# A helical minibinder against a Nannocystis nucleotidyltransferase family protein

The surface this minibinder covers, on a nucleotidyltransferase family protein from Nannocystis, combines helices, a short strand and adjoining loops. It offers hydrophobic side chains, exposed backbone and scattered, mostly acidic charges.

Target sequence: MAESDVRDFLTALSAAGVRHVVVGAHALAAHGLVRATGDIDVLIEPELSNARRLASAIREFADVSLEYFGVTPEELSKPGTGFFMGVEPDRIDVHTQIVGVDFDRAWAESILARIADVEVPVLGLSTLIAAKQESVRHREPGSAKELQDRADLAWLLVEKRRRQA

Starting binder, 74 residues: HISPAKLLFRVIKGMLFYIRKKFKRGQEVSDAEVDRVVDSEMDRFGFHDQELKAIVKKYVKTERDIIKKEVEAQ

Structure prediction before any mutation:
Amino acid sequence: MAESDVRDFLTALSAAGVRHVVVGAHALAAHGLVRATGDIDVLIEPELSNARRLASAIREFADVSLEYFGVTPEELSKPGTGFFMGVEPDRIDVHTQIVGVDFDRAWAESILARIADVEVPVLGLSTLIAAKQESVRHREPGSAKELQDRADLAWLLVEKRRRQA
Amino acid sequence: HISPAKLLFRVIKGMLFYIRKKFKRGQEVSDAEVDRVVDSEMDRFGFHDQELKAIVKKYVKTERDIIKKEVEAQ
Repeated sequence: MAESDVRDFLTALSAAGVRHVVVGAHALAAHGLVRATGDIDVLIEPELSNARRLASAIREFADVSLEYFGVTPEELSKPGTGFFMGVEPDRIDVHTQIVGVDFDRAWAESILARIADVEVPVLGLSTLIAAKQESVRHREPGSAKELQDRADLAWLLVEKRRRQA
Repeated sequence: HISPAKLLFRVIKGMLFYIRKKFKRGQEVSDAEVDRVVDSEMDRFGFHDQELKAIVKKYVKTERDIIKKEVEAQ
């Protein structure tokens, strides 16, 4: 089941001491914008000791090495490359880079939320807005993904103003 | 940018991980399910060539049988 895999994955990350922040649809849901999704997206600190802790977590979670998924700790020590595990609707995506999001900012502004009954850091509202602004800028104009990003951004901006009132 | 070959490798490994999880749960993975998953996942990532799909299906079925034996040996 997607929820048990998400729970087991997030539990393994926390148990190994991986510095990580949940992004994407689950981050939106933590702020109240809920859409159907089975996928989980996680941004990790792109740093060698963190990548080695991630490798440990993957061995525990997946019963295979990190290299099974086509990446090395060295590659994950720098922003850019990522990997994924599984298939839709239960895919797990691990990122070292999100456009418009610096890990240090993501970490500093993160909020704690419960996802699959696990308490984890999730992108803060302002960081989500910044990420969506950059995503819209990089999408092909008029594409379905650009329109979804614009809708998400509009919702997030209304939510930000609501919290300030 | 990621090369098409590297992307296909990752797509295949994602499917094999999915298969491993099913065997860990005591579930079966039929030839028909492999065919369906390969078709769906390859199309999702832009790999539409039917000859390439056939090659991947054979590979995943071979790996599925190896994975089943690995999981059963535990």

The binder's first helix lays F17 against target F61, A62, F69 and M85, and G14 against the backbone of target G86. Binder K6 pairs with target E75, K24 with D63, and both K21 and R25 with D5. The second helix meets target F84, V87 and E88.

All structures and binding effects described here are computed, and none has been tested by experiment. Each variant is built on and compared with the working design, the best found up to that point.

## K21P

K21P comes out far behind in the prediction. The original lysine forms a salt bridge with target D5, whereas the variant cannot be placed reliably on the target. Proline removes the charge and lacks the amide hydrogen that a helix needs, so the damage may extend to the shape of the first helix.

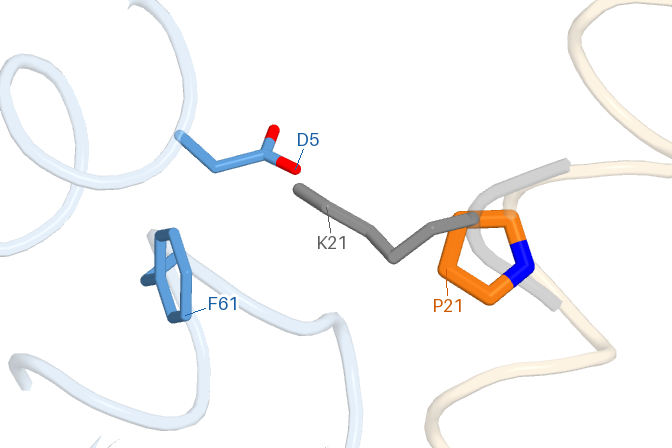
K21P near target D5 and F61, with the old side chain gray, the new one orange and target residues blue. The close-ups each come from a single predicted structure, whose polar contacts are dashed; a bond that most other predictions lack is treated as absent in the text.

## E41R

With E41R, the design falls far behind in the prediction. The glutamate, on the second helix, rests against target V87; with arginine, the binding arrangement becomes uncertain. Target R91 is nearby, so a longer, positive side chain may bring both crowding and repulsion.

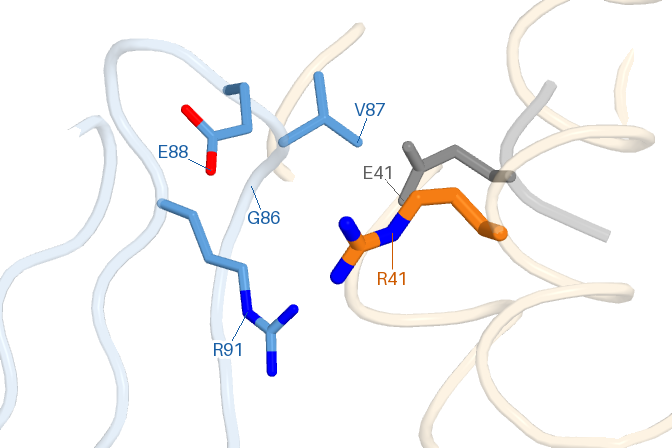
E41R beside target V87, E88 and R91.

## F17L

The prediction puts F17L far behind. Phenylalanine nestles among target F61, A62, F69 and M85, and the leucine variant yields no dependable complex. Leucine is also hydrophobic, but its smaller, branched shape probably cannot cover what the flat ring does.

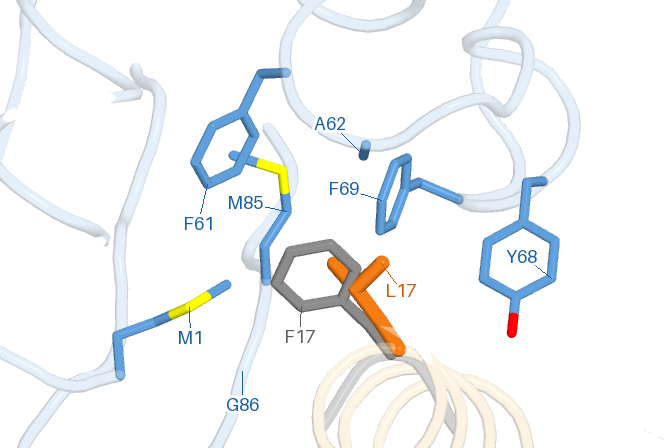
F17L among target F61, A62, F69 and M85.

## K6R/K24A/E41L

Together, K6R/K24A/E41L come out far behind in the prediction. The original residues pair with target E75, pair with D63 and lean on V87, respectively. Arginine keeps its position positive, but alanine and leucine each remove a charge. No trustworthy binding geometry emerges, and the loss cannot be assigned to one change.

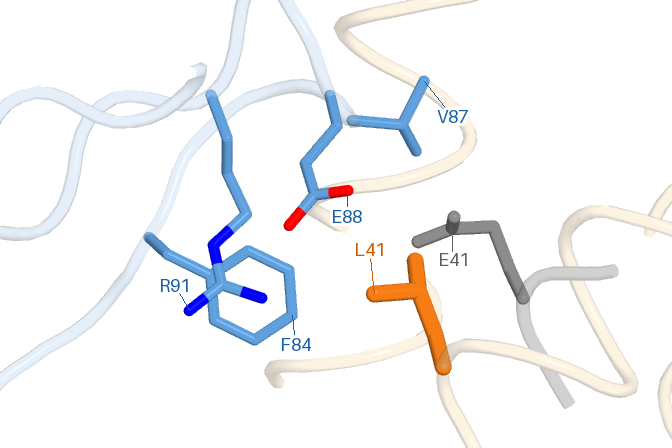
E41L with target F84, V87, E88 and R91.

## F17M

F17M also ends far behind in the prediction, with its position on the target unresolved. Methionine is flexible enough to adapt to many hydrophobic sites, yet it does not replace the ring beside target F61 and F69. As with leucine, the inference is that this patch needs aromatic shape as well as nonpolar character.

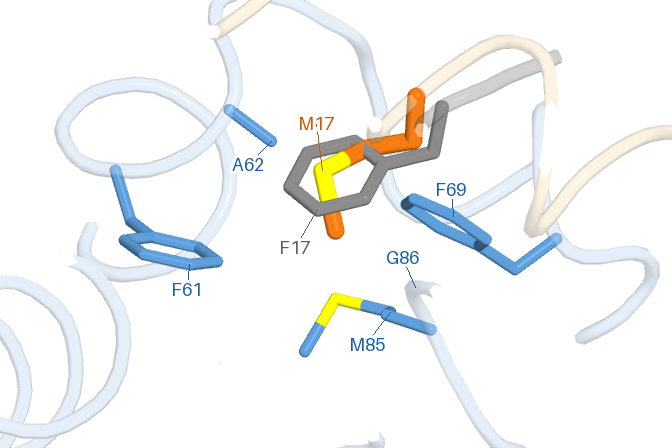
F17M against target F61, A62, F69 and M85.

## F17N/Y18H/R25H

The F17N/Y18H/R25H variant lands far behind in the prediction and has no clear docking arrangement. It puts a polar amide at the hydrophobic patch, shrinks the ring lying on target V87, and replaces a partner of target D5 with mostly neutral histidine. The earlier substitutions of binder F17 suggest that F17N could suffice, although it is not isolated here.

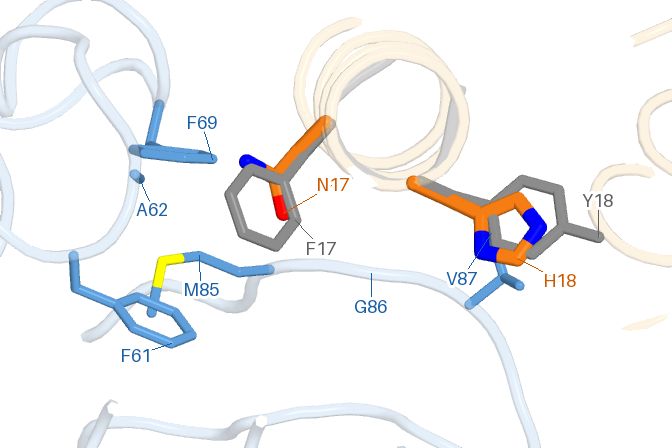
F17N and Y18H near target F61, F69, M85 and V87.

## G14T/E41L/Q74R

G14T/E41L/Q74R comes out behind in the prediction. Beforehand, binder G14 hydrogen-bonds backbone to backbone with target G86, E41 touches target V87, and the terminal Q74 only grazes target D63. The new complex is too uncertain to read. Branched threonine may obstruct the close backbone approach, but the other changes could also contribute.

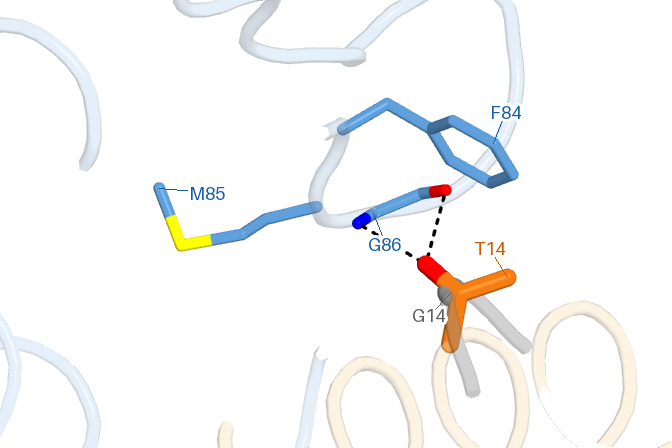
G14T next to target F84, M85 and G86.

## R25Q

Changing R25 to glutamine, R25Q, leaves the design behind in the prediction. The salt bridge with target D5 dwindles to a glancing contact. Glutamine is polar but shorter and uncharged, which suggests that this edge of the interface benefits from a positive charge within reach of the aspartate.

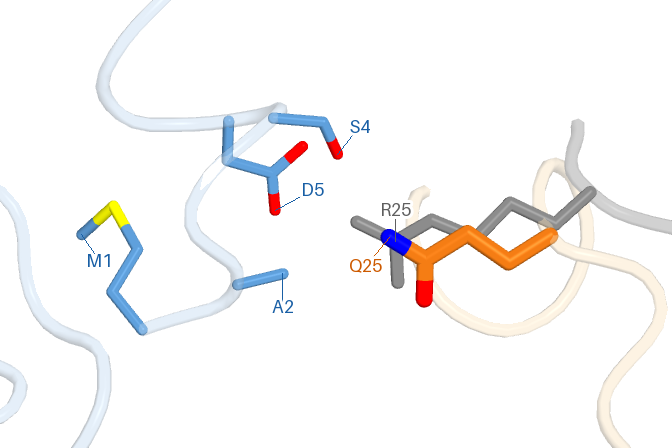
R25Q near target M1, A2 and D5.

## R25K

R25K comes out about level in the prediction. Lysine preserves the salt bridge with target D5 that glutamine loses, so charge appears to matter more than arginine's particular shape. The working design keeps R25.

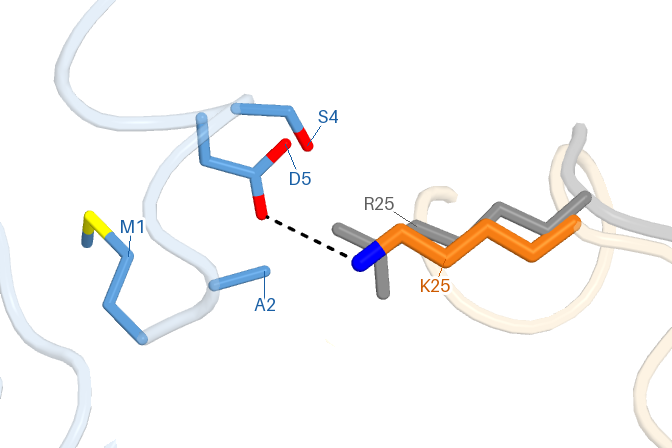
R25K near target A2, S4 and D5.

## F9H

The prediction is essentially unchanged by F9H. Phenylalanine lies against target G70, while histidine makes no lasting contact with the target. This ring therefore seems to contribute much less than binder F17 does. The change is not kept.

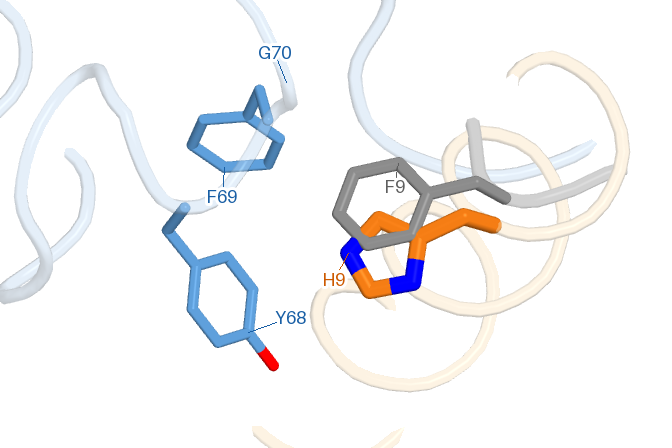
F9H alongside target Y68, F69 and G70.

## F9Y/K13Y/E41D

F9Y/K13Y/E41D finishes roughly even in the prediction. Binder Y9 retains the contact with target G70, reaches F69 and hydrogen-bonds to the backbone of Y68. Binder Y13 rests on target Y68 as lysine did, and D41 keeps both the negative charge and the contact with target V87.

Elsewhere, binder R10, V11 and Y18 gain contacts with target G70, F84 and G86, respectively. The richer interface brings no net predicted benefit, and the starting sequence remains the working design.

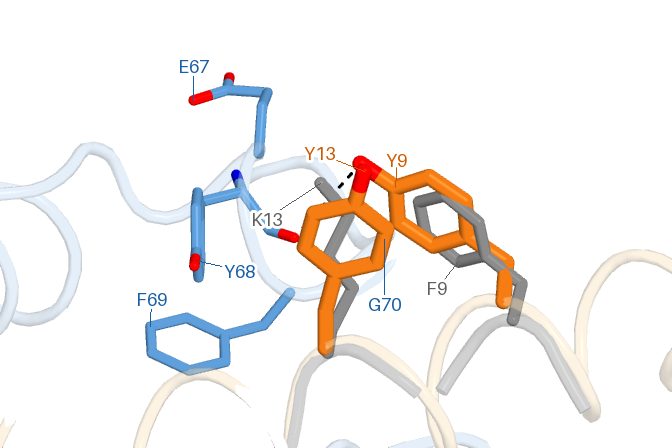
F9Y and K13Y with target E67, Y68, F69 and G70.

## R44I

R44I comes out far ahead in the prediction and becomes the working design. Both side chains, on the second helix, lie against target E88, so the contacts alone do not explain the gain. Arginine makes no salt bridge with that glutamate. Isoleucine may offer a firmer nonpolar surface to its carbon chain while removing a positive charge near target R91.

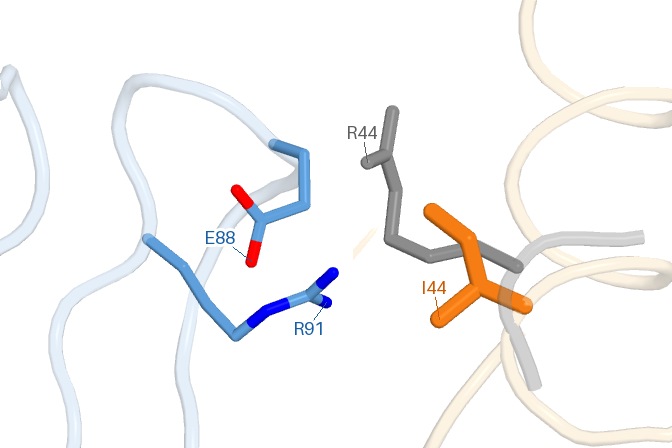
R44I beside target E88 and R91.

## K13R/G14A/D35N

The combination K13R/G14A/D35N moves ahead in the prediction, and all three changes are carried forward. Binder R13 still lies on target Y68 and adds a hydrogen bond to its backbone. Binder A14 keeps the backbone bond with target G86 while its methyl group meets F84 and M85; binder V11 also gains contact with target F84.

Binder position 35 has no persistent target contact before or after. Alanine plausibly fills a small gap and steadies the helix, but this variant cannot apportion the credit.

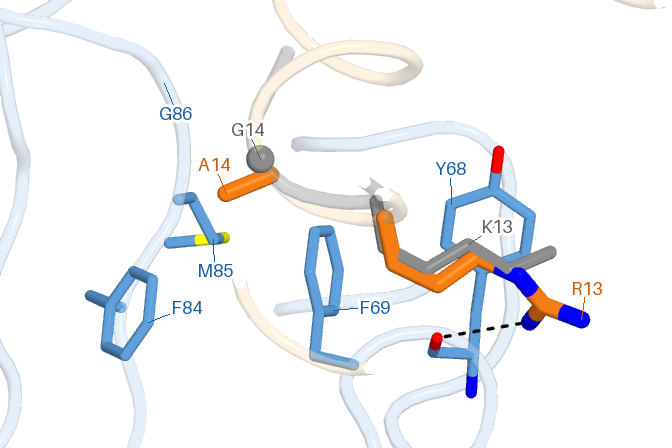
G14A and K13R with target Y68, F84, M85 and G86.

## R20Y

With R20Y, the design stays about level in the prediction. Arginine only brushes target A62, D63 and V64 in the working design. Tyrosine leans on D63 and hydrogen-bonds to it, but binder K24 loses its salt bridge with that same aspartate. One interaction apparently replaces another, and R20 stays.

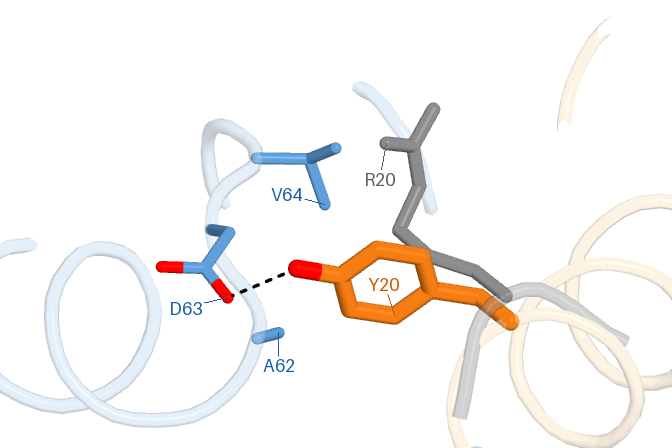
R20Y near target A62, D63 and V64.

## R13K

The reversion R13K comes out neither ahead nor behind in the prediction. Lysine keeps the contact with target Y68 but gives up the backbone hydrogen bond, while binder F17 gains contact with target G86. That bond seems dispensable, pointing to G14A or D35N as the source of the earlier gain, with alanine the likelier given its contacts. The working design retains R13.

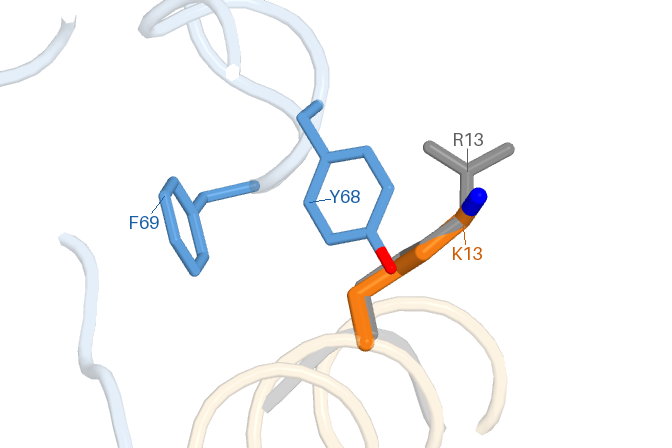
R13K beside target Y68 and F69.

## R10M

R10M comes out ahead in the prediction and joins the working design. Arginine hydrogen-bonds to the backbones of target G70 and G82 and touches G70 and F84. Methionine gives up those bonds and settles against target F83 and F84, while binder K6 picks up a hydrogen bond to the G70 backbone. A flexible nonpolar chain probably suits this aromatic surface better than a charge that must shed water to approach it.

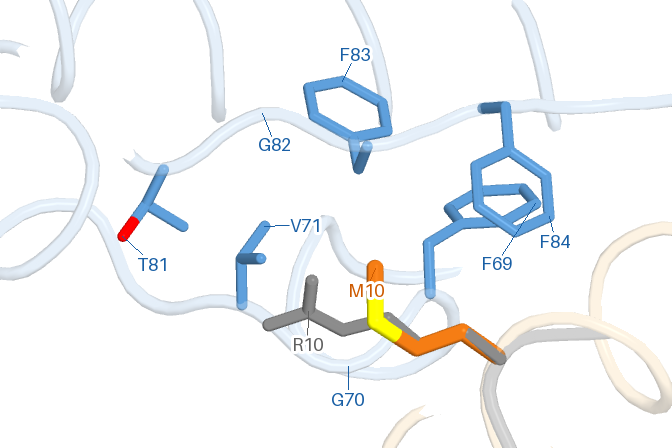
R10M among target G70, G82, F83 and F84.

## K6F/Y18F/F45L

The prediction places K6F/Y18F/F45L far behind. Binder F6 touches target G70 but can make neither lysine's hydrogen bond there nor its salt bridge with E75. Binder F18 stays on target V87 and adds G86, whereas L45 loses phenylalanine's hold on target F84 and R91.

Binder R25 gains contact with target A2, but binder F9 leaves G70, I44 leaves E88, and E41 loses the salt bridge it makes with target R91 in the working design. The losses span both helices, making K6F and F45L plausible causes, though neither is tested alone.

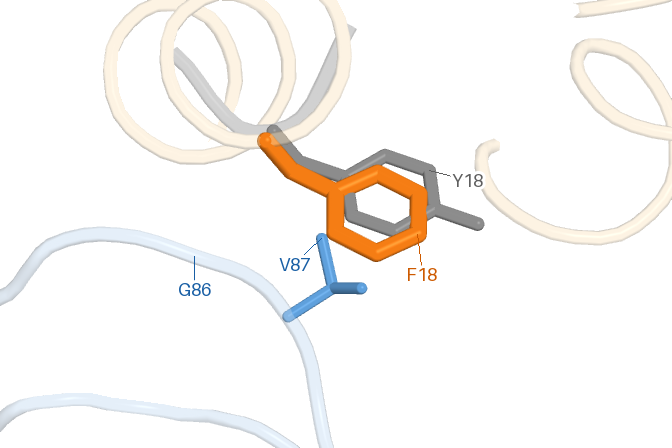
Y18F against target G86 and V87.

## R25K in the updated design

On this background, R25K comes out about even in the prediction. Lysine again maintains the salt bridge with target D5, and binder K21, which no longer makes that pairing in the working design, regains it. The additional bridge brings no clear advantage, so R25 remains.

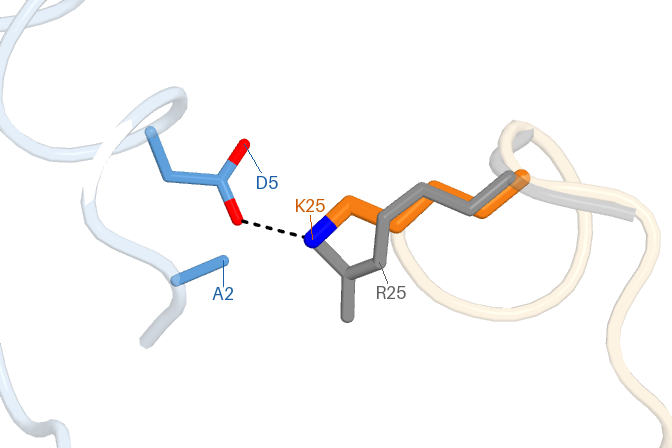
R25K with target A2 and D5.

## A14V

A14V drops far behind in the prediction. Valine still touches target F84 and M85 and presses on G86, but the backbone hydrogen bond to G86 disappears. Binder M15 loses target V87, and F17 loses F61 and M85; a regained bridge from binder K21 to target D5 does not compensate.

The branched side chain probably props the helix away from the target, which would also fit the result with threonine. Alanine stays.

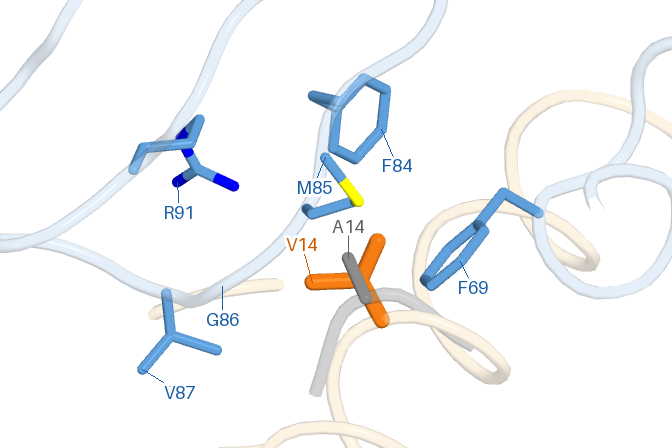
A14V near target F84, M85, G86 and V87.

## The final design

The best design carries R10M/K13R/G14A/D35N/R44I. It comes out far ahead of the starting binder in the prediction, with a confidently modeled interface.

Final sequence: HISPAKLLFMVIRAMLFYIRKKFKRGQEVSDAEVNRVVDSEMDIFGFHDQELKAIVKKYVKTERDIIKKEVEAQ

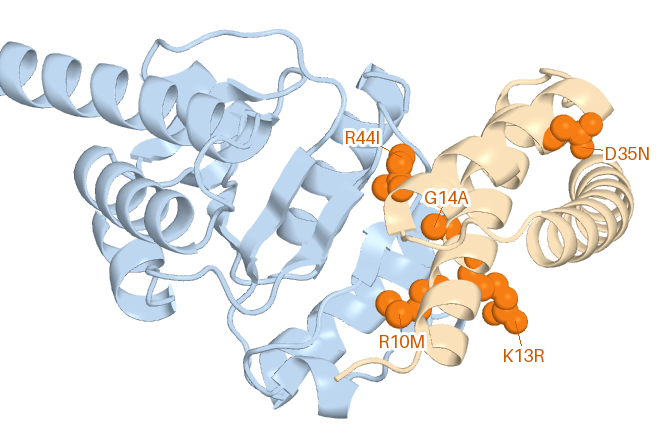
The final complex, with the target pale blue, the binder pale orange and side chains that differ from the start as orange spheres.

## What this target wants from a binder

The predictions favor a closely seated first helix. Binder position 17 needs phenylalanine, among the residues tried, against target F61, A62, F69 and M85. Position 14 needs a very small residue that preserves the backbone bond to target G86, and alanine also reaches F84 and M85. Methionine at position 10 suits target F83 and F84, while binder M15 and Y18 cover V87.

On the second helix, the predictions favor isoleucine over arginine at position 44, against target E88. They also support keeping an acidic residue at 41, near target R91, and F45 against target F84, although the evidence for F45 comes from combined changes.

Around the edge, lysine or arginine at binder position 25 serves target D5, and K6 and K24 pair with target E75 and D63. Positions 9, 13 and 20 tolerate the alternatives tried, without predicted benefit from extra hydrogen bonds. The predictions argue against proline at 21, a positive charge at 41, a neutral residue at 25, loss of the ring at 17 and a branched side chain at 14.